User: The target is a DUF6129 domain-containing protein from Gammaproteobacteria.

Target sequence: MLNEARIDEIVSLVSQRGLDESCVAMLRQTYDDTHFTYCMDDDMNASRPFKSCEGFNVYLVSSADHCSTLTPDPELASGLVLAEVIEE

Starting minibinder sequence: HLRRFLGSFQTTYIEEKDGEELSGSVLLNAYLDENGNIIIEPEKVVKYSPDVDEEKVIESGMRLYYILLKNHLQ

Backbone model:
């Protein structure tokens, strides 16, 4: 399970490196107990992000008994969505 | 025929229409068919706002779940 400190660490790494496929690959290797989803924020279901950052949003995913949902609670989360925000 | 249950996903869709916030939720089930295709089917839709666009509730949920499944299967 995640916690707010782990999420802050991940956000800091993404902010420093820039969100792309290479960054997500590094995160998957570093945090092998966490599922990472990389997508565009316009693919999100109008959900409120857990954390809004410059250039990307973070959403938390909870999974139990084969049922997944977005959750605001880091202690219930087993995965993250890193959703890229592109401004024209 | 052989379909393997992958799991379920529940999510809430929110839209703004004429200055009003409308919402509904969908419960989706996913399967892997014998050809390796991901199939997502709506099981239940709840309209928290009676005027929410039900088709968008379903469509946006299915799009999101497909993305999550593709990233999870890697």
């Amino acid at each position: 399970m995640l916690n707010e400190a782990r999420i802050d660490e991940i956000v800091s790494l993404v902010s420093q490196r820039g969100l792309d496929e290479s960054c997500v690959a590094m995160l998957r290797q570093t945090y092998d107990d966490t599922h990472f989803t990389y997508c565009m924020d316009d693919d999100m279901n109008a959900s409120r992000p857990f954390k809004s950052c410059e250039g990307f949003n973070v959403y938390l995913v909870s999974s139990a008994d084969h049922c997944s949902t977005l959750t605001p609670d880091p202690e219930l989360a087993s995965g993250l969505v890193l959703a890229e925000v592109i401004e024209e | 025929h052989l379909r393997r249950f992958l799991g379920s996903f529940q999510t809430t869709y929110i839209e703004e229409k004429d200055g009003e916030e409308l919402s509904g939720s969908v419960l989706l089930n996913a399967y892997l068919d014998e050809n390796g295709n991901i199939i997502i089917e709506p099981e239940k839709v709840v309209k928290y706002s009676p005027d929410v666009d039900e088709e968008k509730v379903i469509e946006s949920g299915m799009r999101l779940y497909y993305i999550l499944l593709k990233n999870h299967l890697q």

Model: Every structure and binding outcome here is computed rather than measured.

User: With the binder swaps G7Y, Y13P and E21K, is binding predicted to be more or less tight?

Model: Less tight, so the starting sequence remains the working design. Of these strand residues, only G7 grazes the target, at H66, and the variant cannot be placed reliably. Proline may disrupt the first strand, but the three effects cannot be separated.

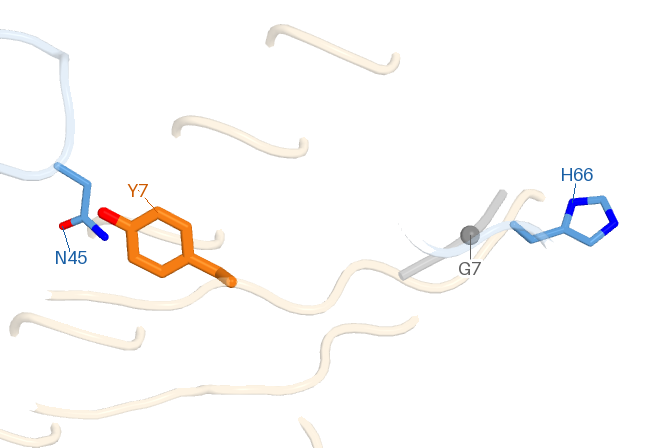
G7Y laid onto the earlier pose, with the old residue gray, the new one orange, and target N45 and H66 blue. In every panel, a dashed line is a polar contact in that particular model; only those that persist from model to model count as bonds in the text.

User: Will Q10M let the binder engage the target more strongly?

Model: No, about as strongly in the prediction, so Q10 stays. Both residues hydrogen-bond to target S68 and T69 through the backbone, which may explain the tolerance. Binder H72 gains a hydrogen bond to target H35 without evident benefit.

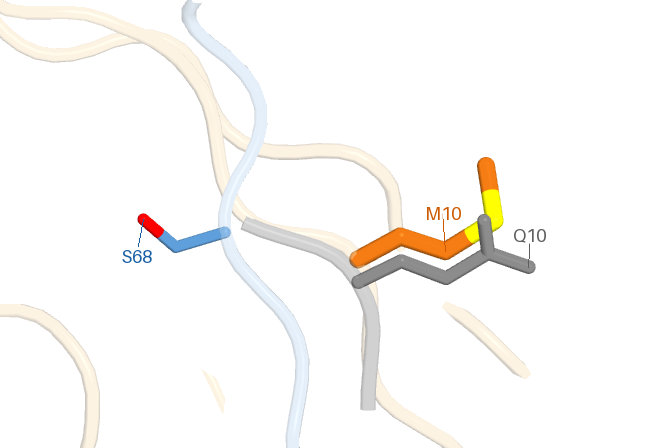
Q10M beside target S68.

User: Could T12V boost binding?

Model: No, predicted binding stays level, and the swap is dropped. Neither threonine nor the similarly shaped valine makes a lasting target contact from this strand position.

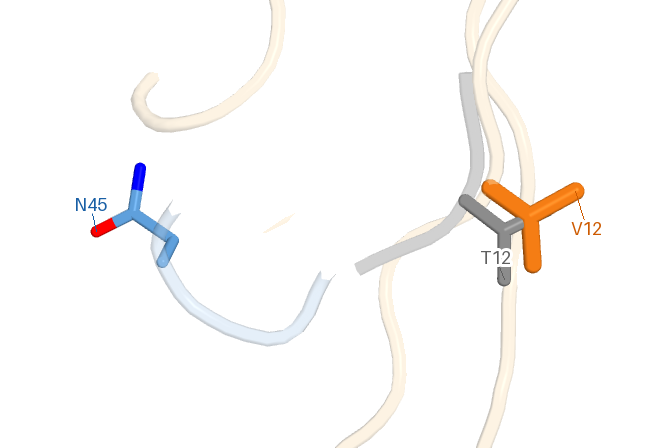
T12V with target N45.

User: Stronger or weaker with T11I?

Model: Neither; modelled binding is about equal. Isoleucine reaches from the strand to hydrophobic target L70, where threonine has no steady partner, but this brings no clear gain. T11 stays.

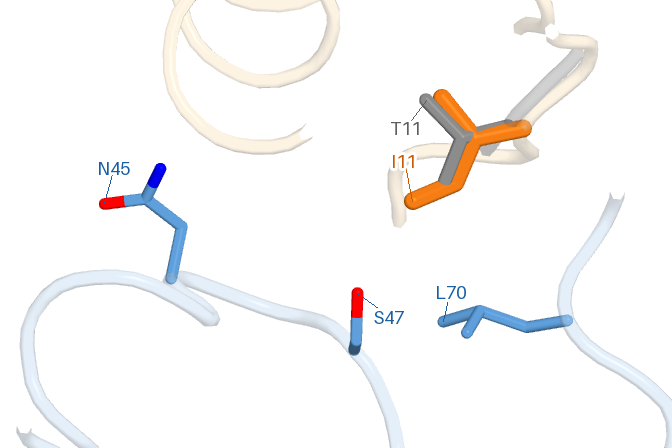
T11I with target N45, S47 and L70.

User: Is L68M an improvement over the working design?

Model: Yes, a predicted improvement, and it is carried forward. On the binder's helix, leucine rests against target T37, whereas methionine contacts V61. Its longer, flexible side chain may reach that hydrophobic spot more easily. Binder H72 also bonds to target H35, though that alone does not help the Q10M design.

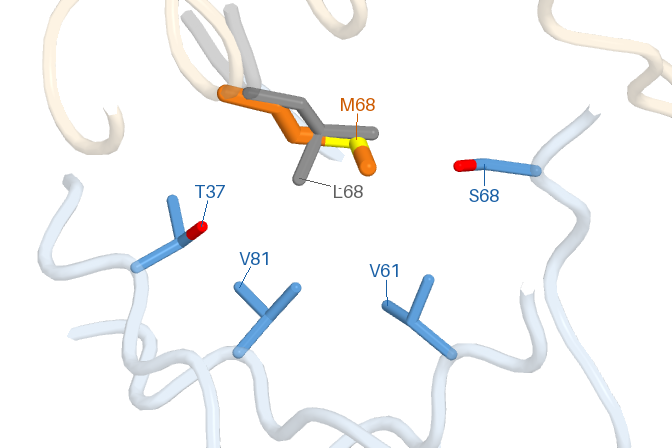
L68M with target T37, V61, S68 and V81.

User: Is the design with S8T, Q10Y and H72S worse at binding?

Model: No, the predictions are comparable, and none of the swaps is kept. The strand's backbone bonds to target H66, S68 and T69 persist. Binder T8 loses the contact with target C67, and S72 only brushes target H35, which histidine bonds to. Gains and losses could be cancelling.

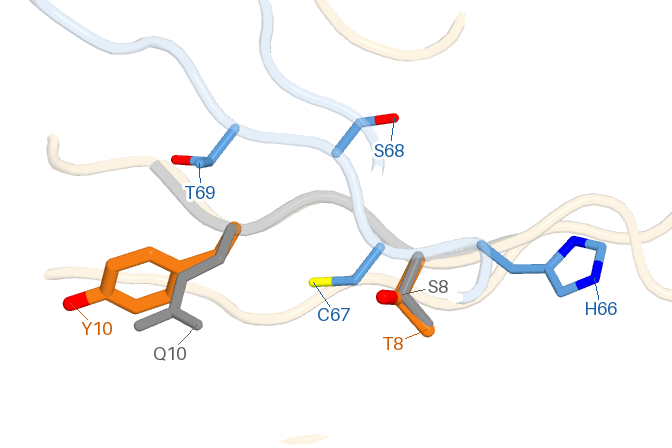
S8T and Q10Y with target H66, C67, S68 and T69.

User: Do S8T, I67V and Q74P make binding more or less tight?

Model: Less tight, by prediction, so they are discarded. T8 again loses target C67, valine touches target C39 as well as D43, and loop position 74 stays out of contact. Binder Y13 and L64 pick up target A46 and L70, respectively, so the contacts do not readily explain the decline.

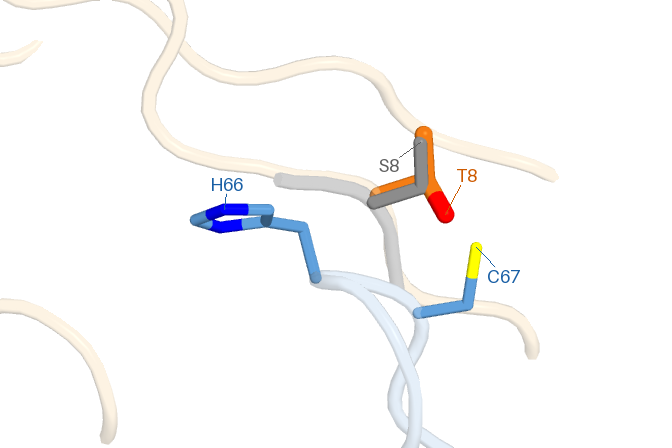
S8T beside target H66 and C67.

User: Will F9A let the binder hold on more strongly?

Model: No, it is expected to hold less strongly, and F9 stays. The phenylalanine ring lies against target S68 and T69, while alanine reaches only S68. A methyl group probably covers too little of that strand.

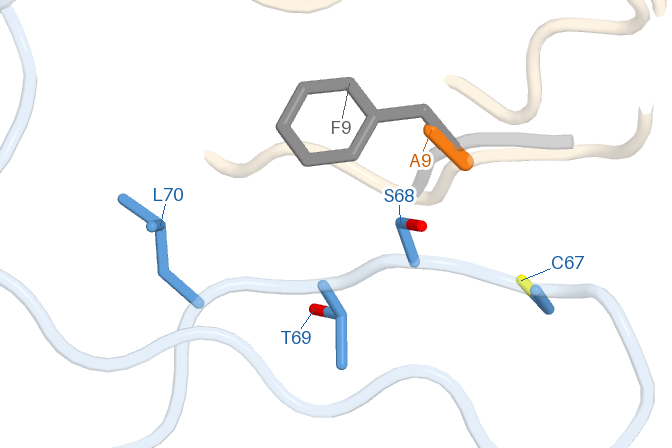
F9A with target C67, S68, T69 and L70.

User: Could N71Y boost affinity?

Model: No, it reduces predicted affinity and is set aside. On the helix, asparagine touches target T37 and hydrogen-bonds to R28 and the Y38 backbone. Tyrosine trades the R28 bond for one to target E21 and leans on R28 and Y38, while binder H72 loses its bond to target H35. The ring may fit awkwardly, but the contacts leave the cause unclear.

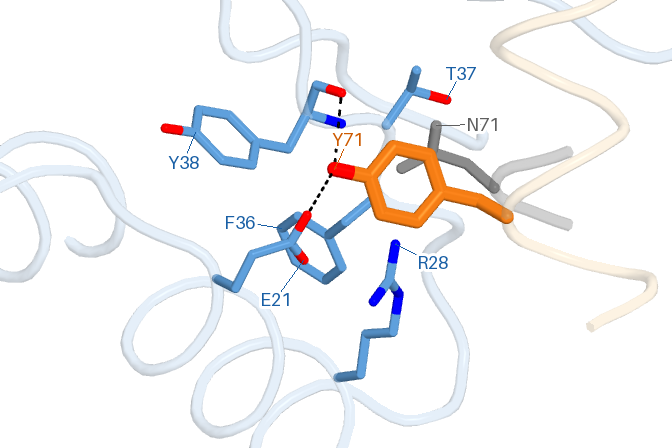
N71Y with target E21, R28, T37 and Y38.

User: Which word fits binding with N71Q, stronger or weaker?

Model: Neither; it is computed to be about equal, so N71 remains. Glutamine offers the same amide group and preserves the bonds to target R28 and Y38, which may be why little changes. Added contacts, from Q71 to target Y38 and M68 to target T37, bring no clear benefit.

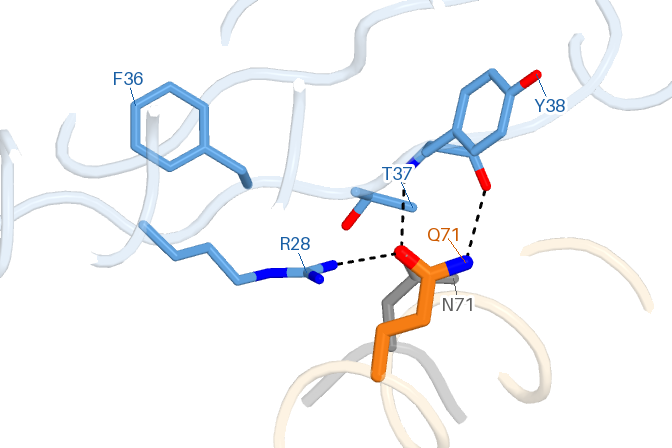
N71Q with target R28, F36, T37 and Y38.

User: Is Q10Y alone an improvement?

Model: Yes, predicted binding improves, and Y10 joins M68 in the working design. The backbone bonds to target S68 and T69 are unchanged, while binder Y13 now meets target N45. Tyrosine favors strand conformations and may steady this segment, though its own contacts do not explain the gain.

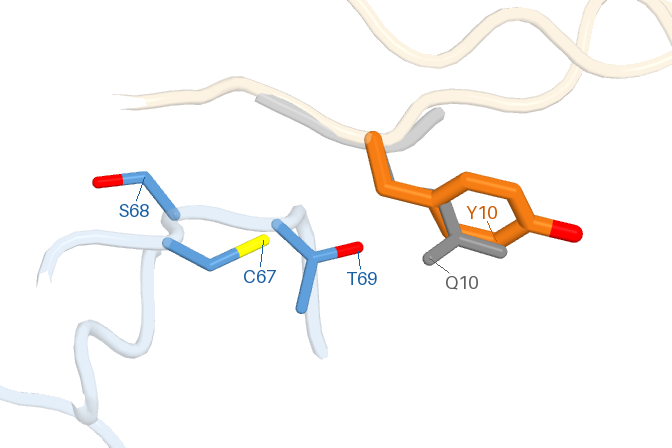
Q10Y with target C67, S68 and T69.

User: Is R63Y worse than the working design?

Model: Yes, worse in the prediction, so R63 stays. This helix arginine only skims target D42 and D43, whereas tyrosine sits against D43 and hydrogen-bonds to it. Losing a positive charge near two acidic residues may outweigh the closer contact.

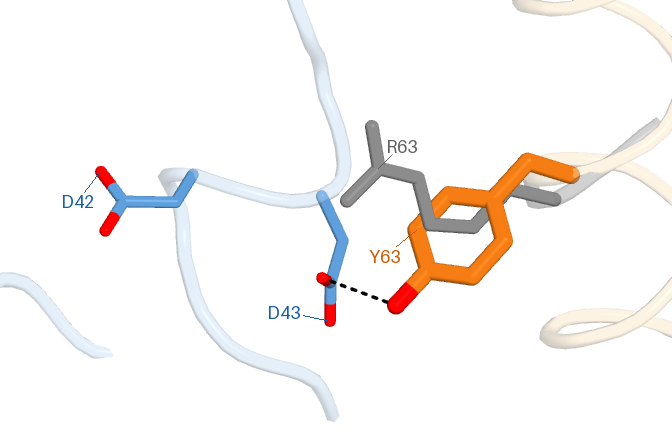
R63Y beside target D42 and D43.

User: With G7Q, I67V and M68F, is binding more or less tight?

Model: Far less tight, as modelled, and all three are dropped. In the working design, G7 grazes target H66, I67 meets target D43, and M68 lies against target T37 and V61. The variant has no dependable pose. A rigid ring might not fit where methionine does, but no swap can be singled out.

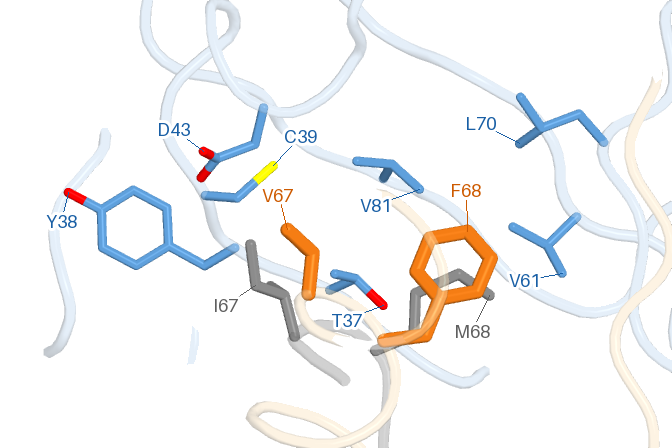
I67V and M68F with target T37, C39, D43 and V61.

User: Will Y10H, T11Y and S60H make the binder engage more strongly?

Model: No, predicted strength is about the same, so the working design stands. H10 keeps the backbone bonds. Around target N45, binder H60 adds a hydrogen bond to the contact serine makes, Y11 loses threonine's bond, and Y13 loses its contact. These changes may offset one another.

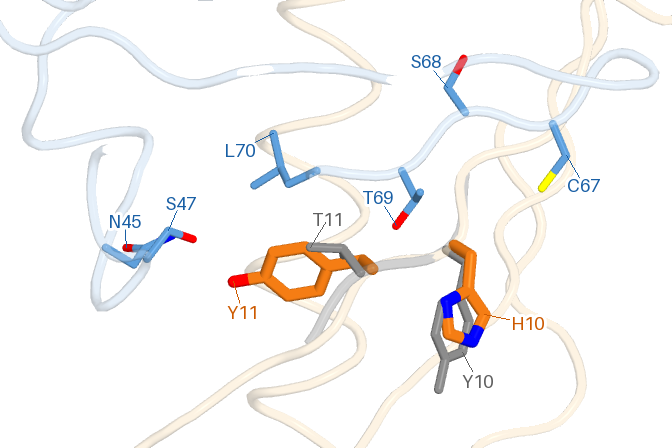
Y10H and T11Y with target N45, S47, S68 and T69.

User: Could S60D, M68F and N71E boost binding?

Model: No, they sharply reduce predicted binding and are not kept. The original helix residues contact target N45, T37, V61, R28 and Y38, but the variant's placement is too uncertain for comparison. Added negative charge near an acidic target patch could hurt, as could F68.

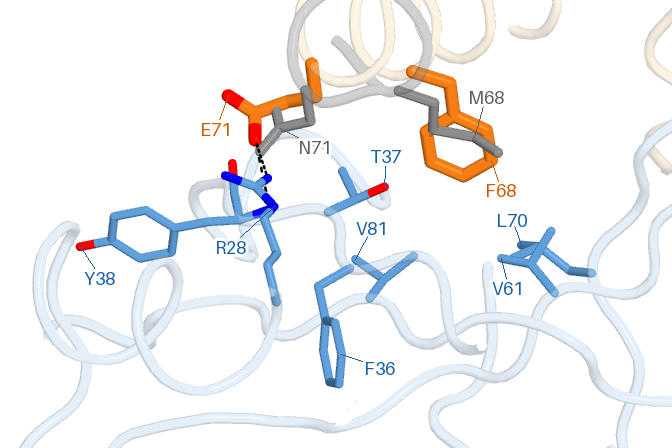
N71E and M68F with target R28, T37, Y38 and V61.

User: Stronger or weaker with G7Q, F9I and L64F?

Model: Much weaker by prediction, so these are dropped. Beforehand, G7 brushes target H66, F9 covers target S68 and T69, and L64 meets target M44. Reshaping strand and helix together may spoil the fit, but there is no trustworthy pose to show how.

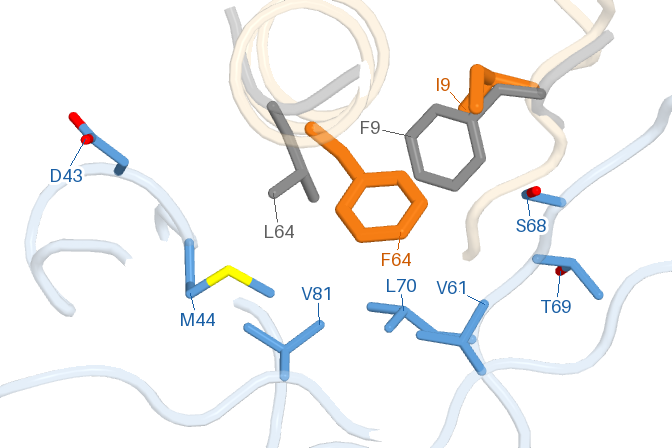
L64F and F9I with target M44, V61, S68 and T69.

User: Is the design with Y65W, N71W and H72Q an improvement?

Model: Yes, a large predicted improvement, and it becomes the working design. W71 keeps asparagine's bond to the target Y38 backbone and spreads across target E21, V24, R28, T37 and Y38. It gives up the R28 hydrogen bond, but binder Q74 supplies one. W65 reaches target S68, where tyrosine has no steady contact, while Q72 largely lets go of target H35. Binder S60 also gains a backbone bond to target N45. The broad ring of W71 plausibly helps by covering more surface, but the credit belongs to the three swaps together.

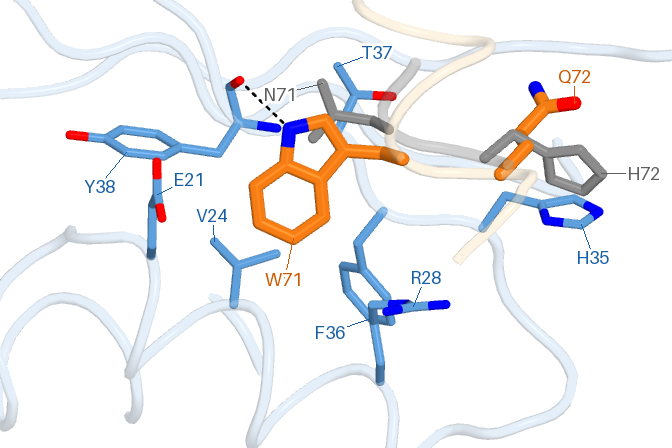
N71W and H72Q with target E21, V24, R28, H35, T37 and Y38.

User: Is binding worse with Y10Q, I67V and Q72R?

Model: Yes, predicted binding is far worse, and none is adopted. Q10 retains the backbone bonds but undoes an earlier gain. The shorter V67 holds target C39 and loses D43, while R72 bonds to target S63 and S68 instead of skimming H35. Any of these could contribute.

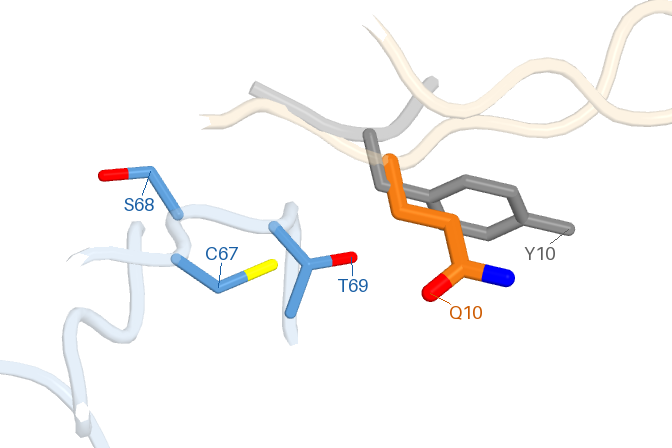
Y10Q with target C67, S68 and T69.

User: Do F5V, G7V and Y10W make binding more or less tight?

Model: Far less tight in the prediction, so they are discarded. Binder F5 and G7 lightly touch target H66, and Y10 bonds to target S68 and T69. The swaps may disturb this strand pairing, but no reliable arrangement emerges to confirm it.

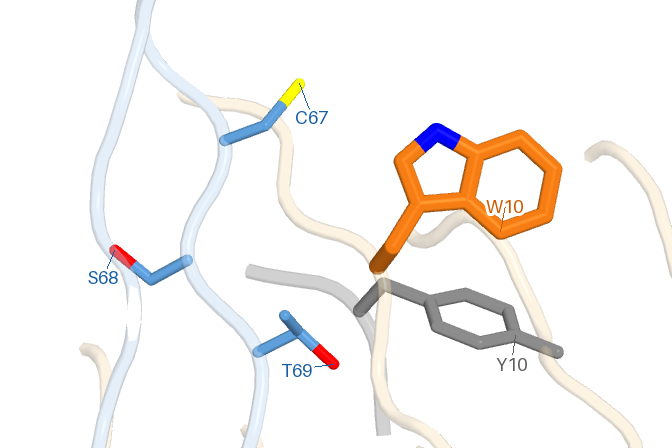
Y10W with target C67, S68 and T69.

User: Which design is best overall?

Model: The one carrying Q10Y, Y65W, L68M, N71W and H72Q. It is predicted to bind far better than the start, with a confidently modelled interface.

Final sequence: HLRRFLGSFYTTYIEEKDGEELSGSVLLNAYLDENGNIIIEPEKVVKYSPDVDEEKVIESGMRLWYIMLKWQLQ

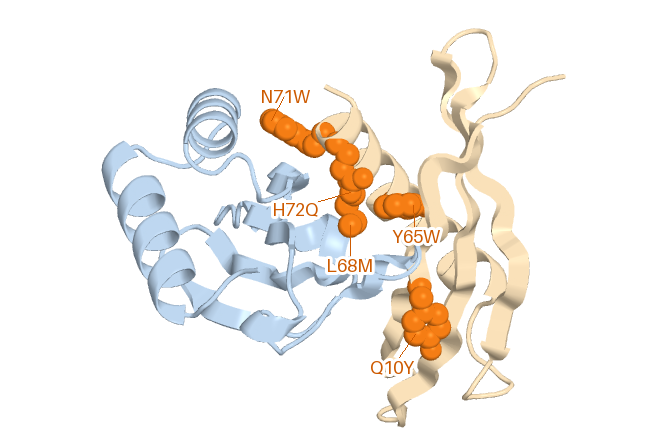
The final complex, with the target pale blue, the binder pale orange, and side chains that differ from the start as orange spheres.

User: What does this target want from a binder?

Model: The predictions favor a strand and a helix working together. On the strand, binder positions 8 and 10 make backbone bonds to target H66, S68 and T69, with serine retained at 8, tyrosine preferred at 10, and a phenylalanine ring between them.

On the helix, they favor positive R63 beside target D43, and hydrophobic side chains along the binding face: L64 against target M44, I67 against target C39 and D43, and flexible M68 against target T37 and V61. W65, W71 and Q72 are favored as a set, with W71 covering the patch around target V24, R28 and Y38. Polar S60 and Q74 add bonds to target N45 and R28, respectively.

They disfavor F9A, R63Y and N71Y individually. Designs that replace G7 or contain I67V or M68F also consistently fare worse, though always alongside other swaps. Extra contacts alone do not ensure better predicted binding.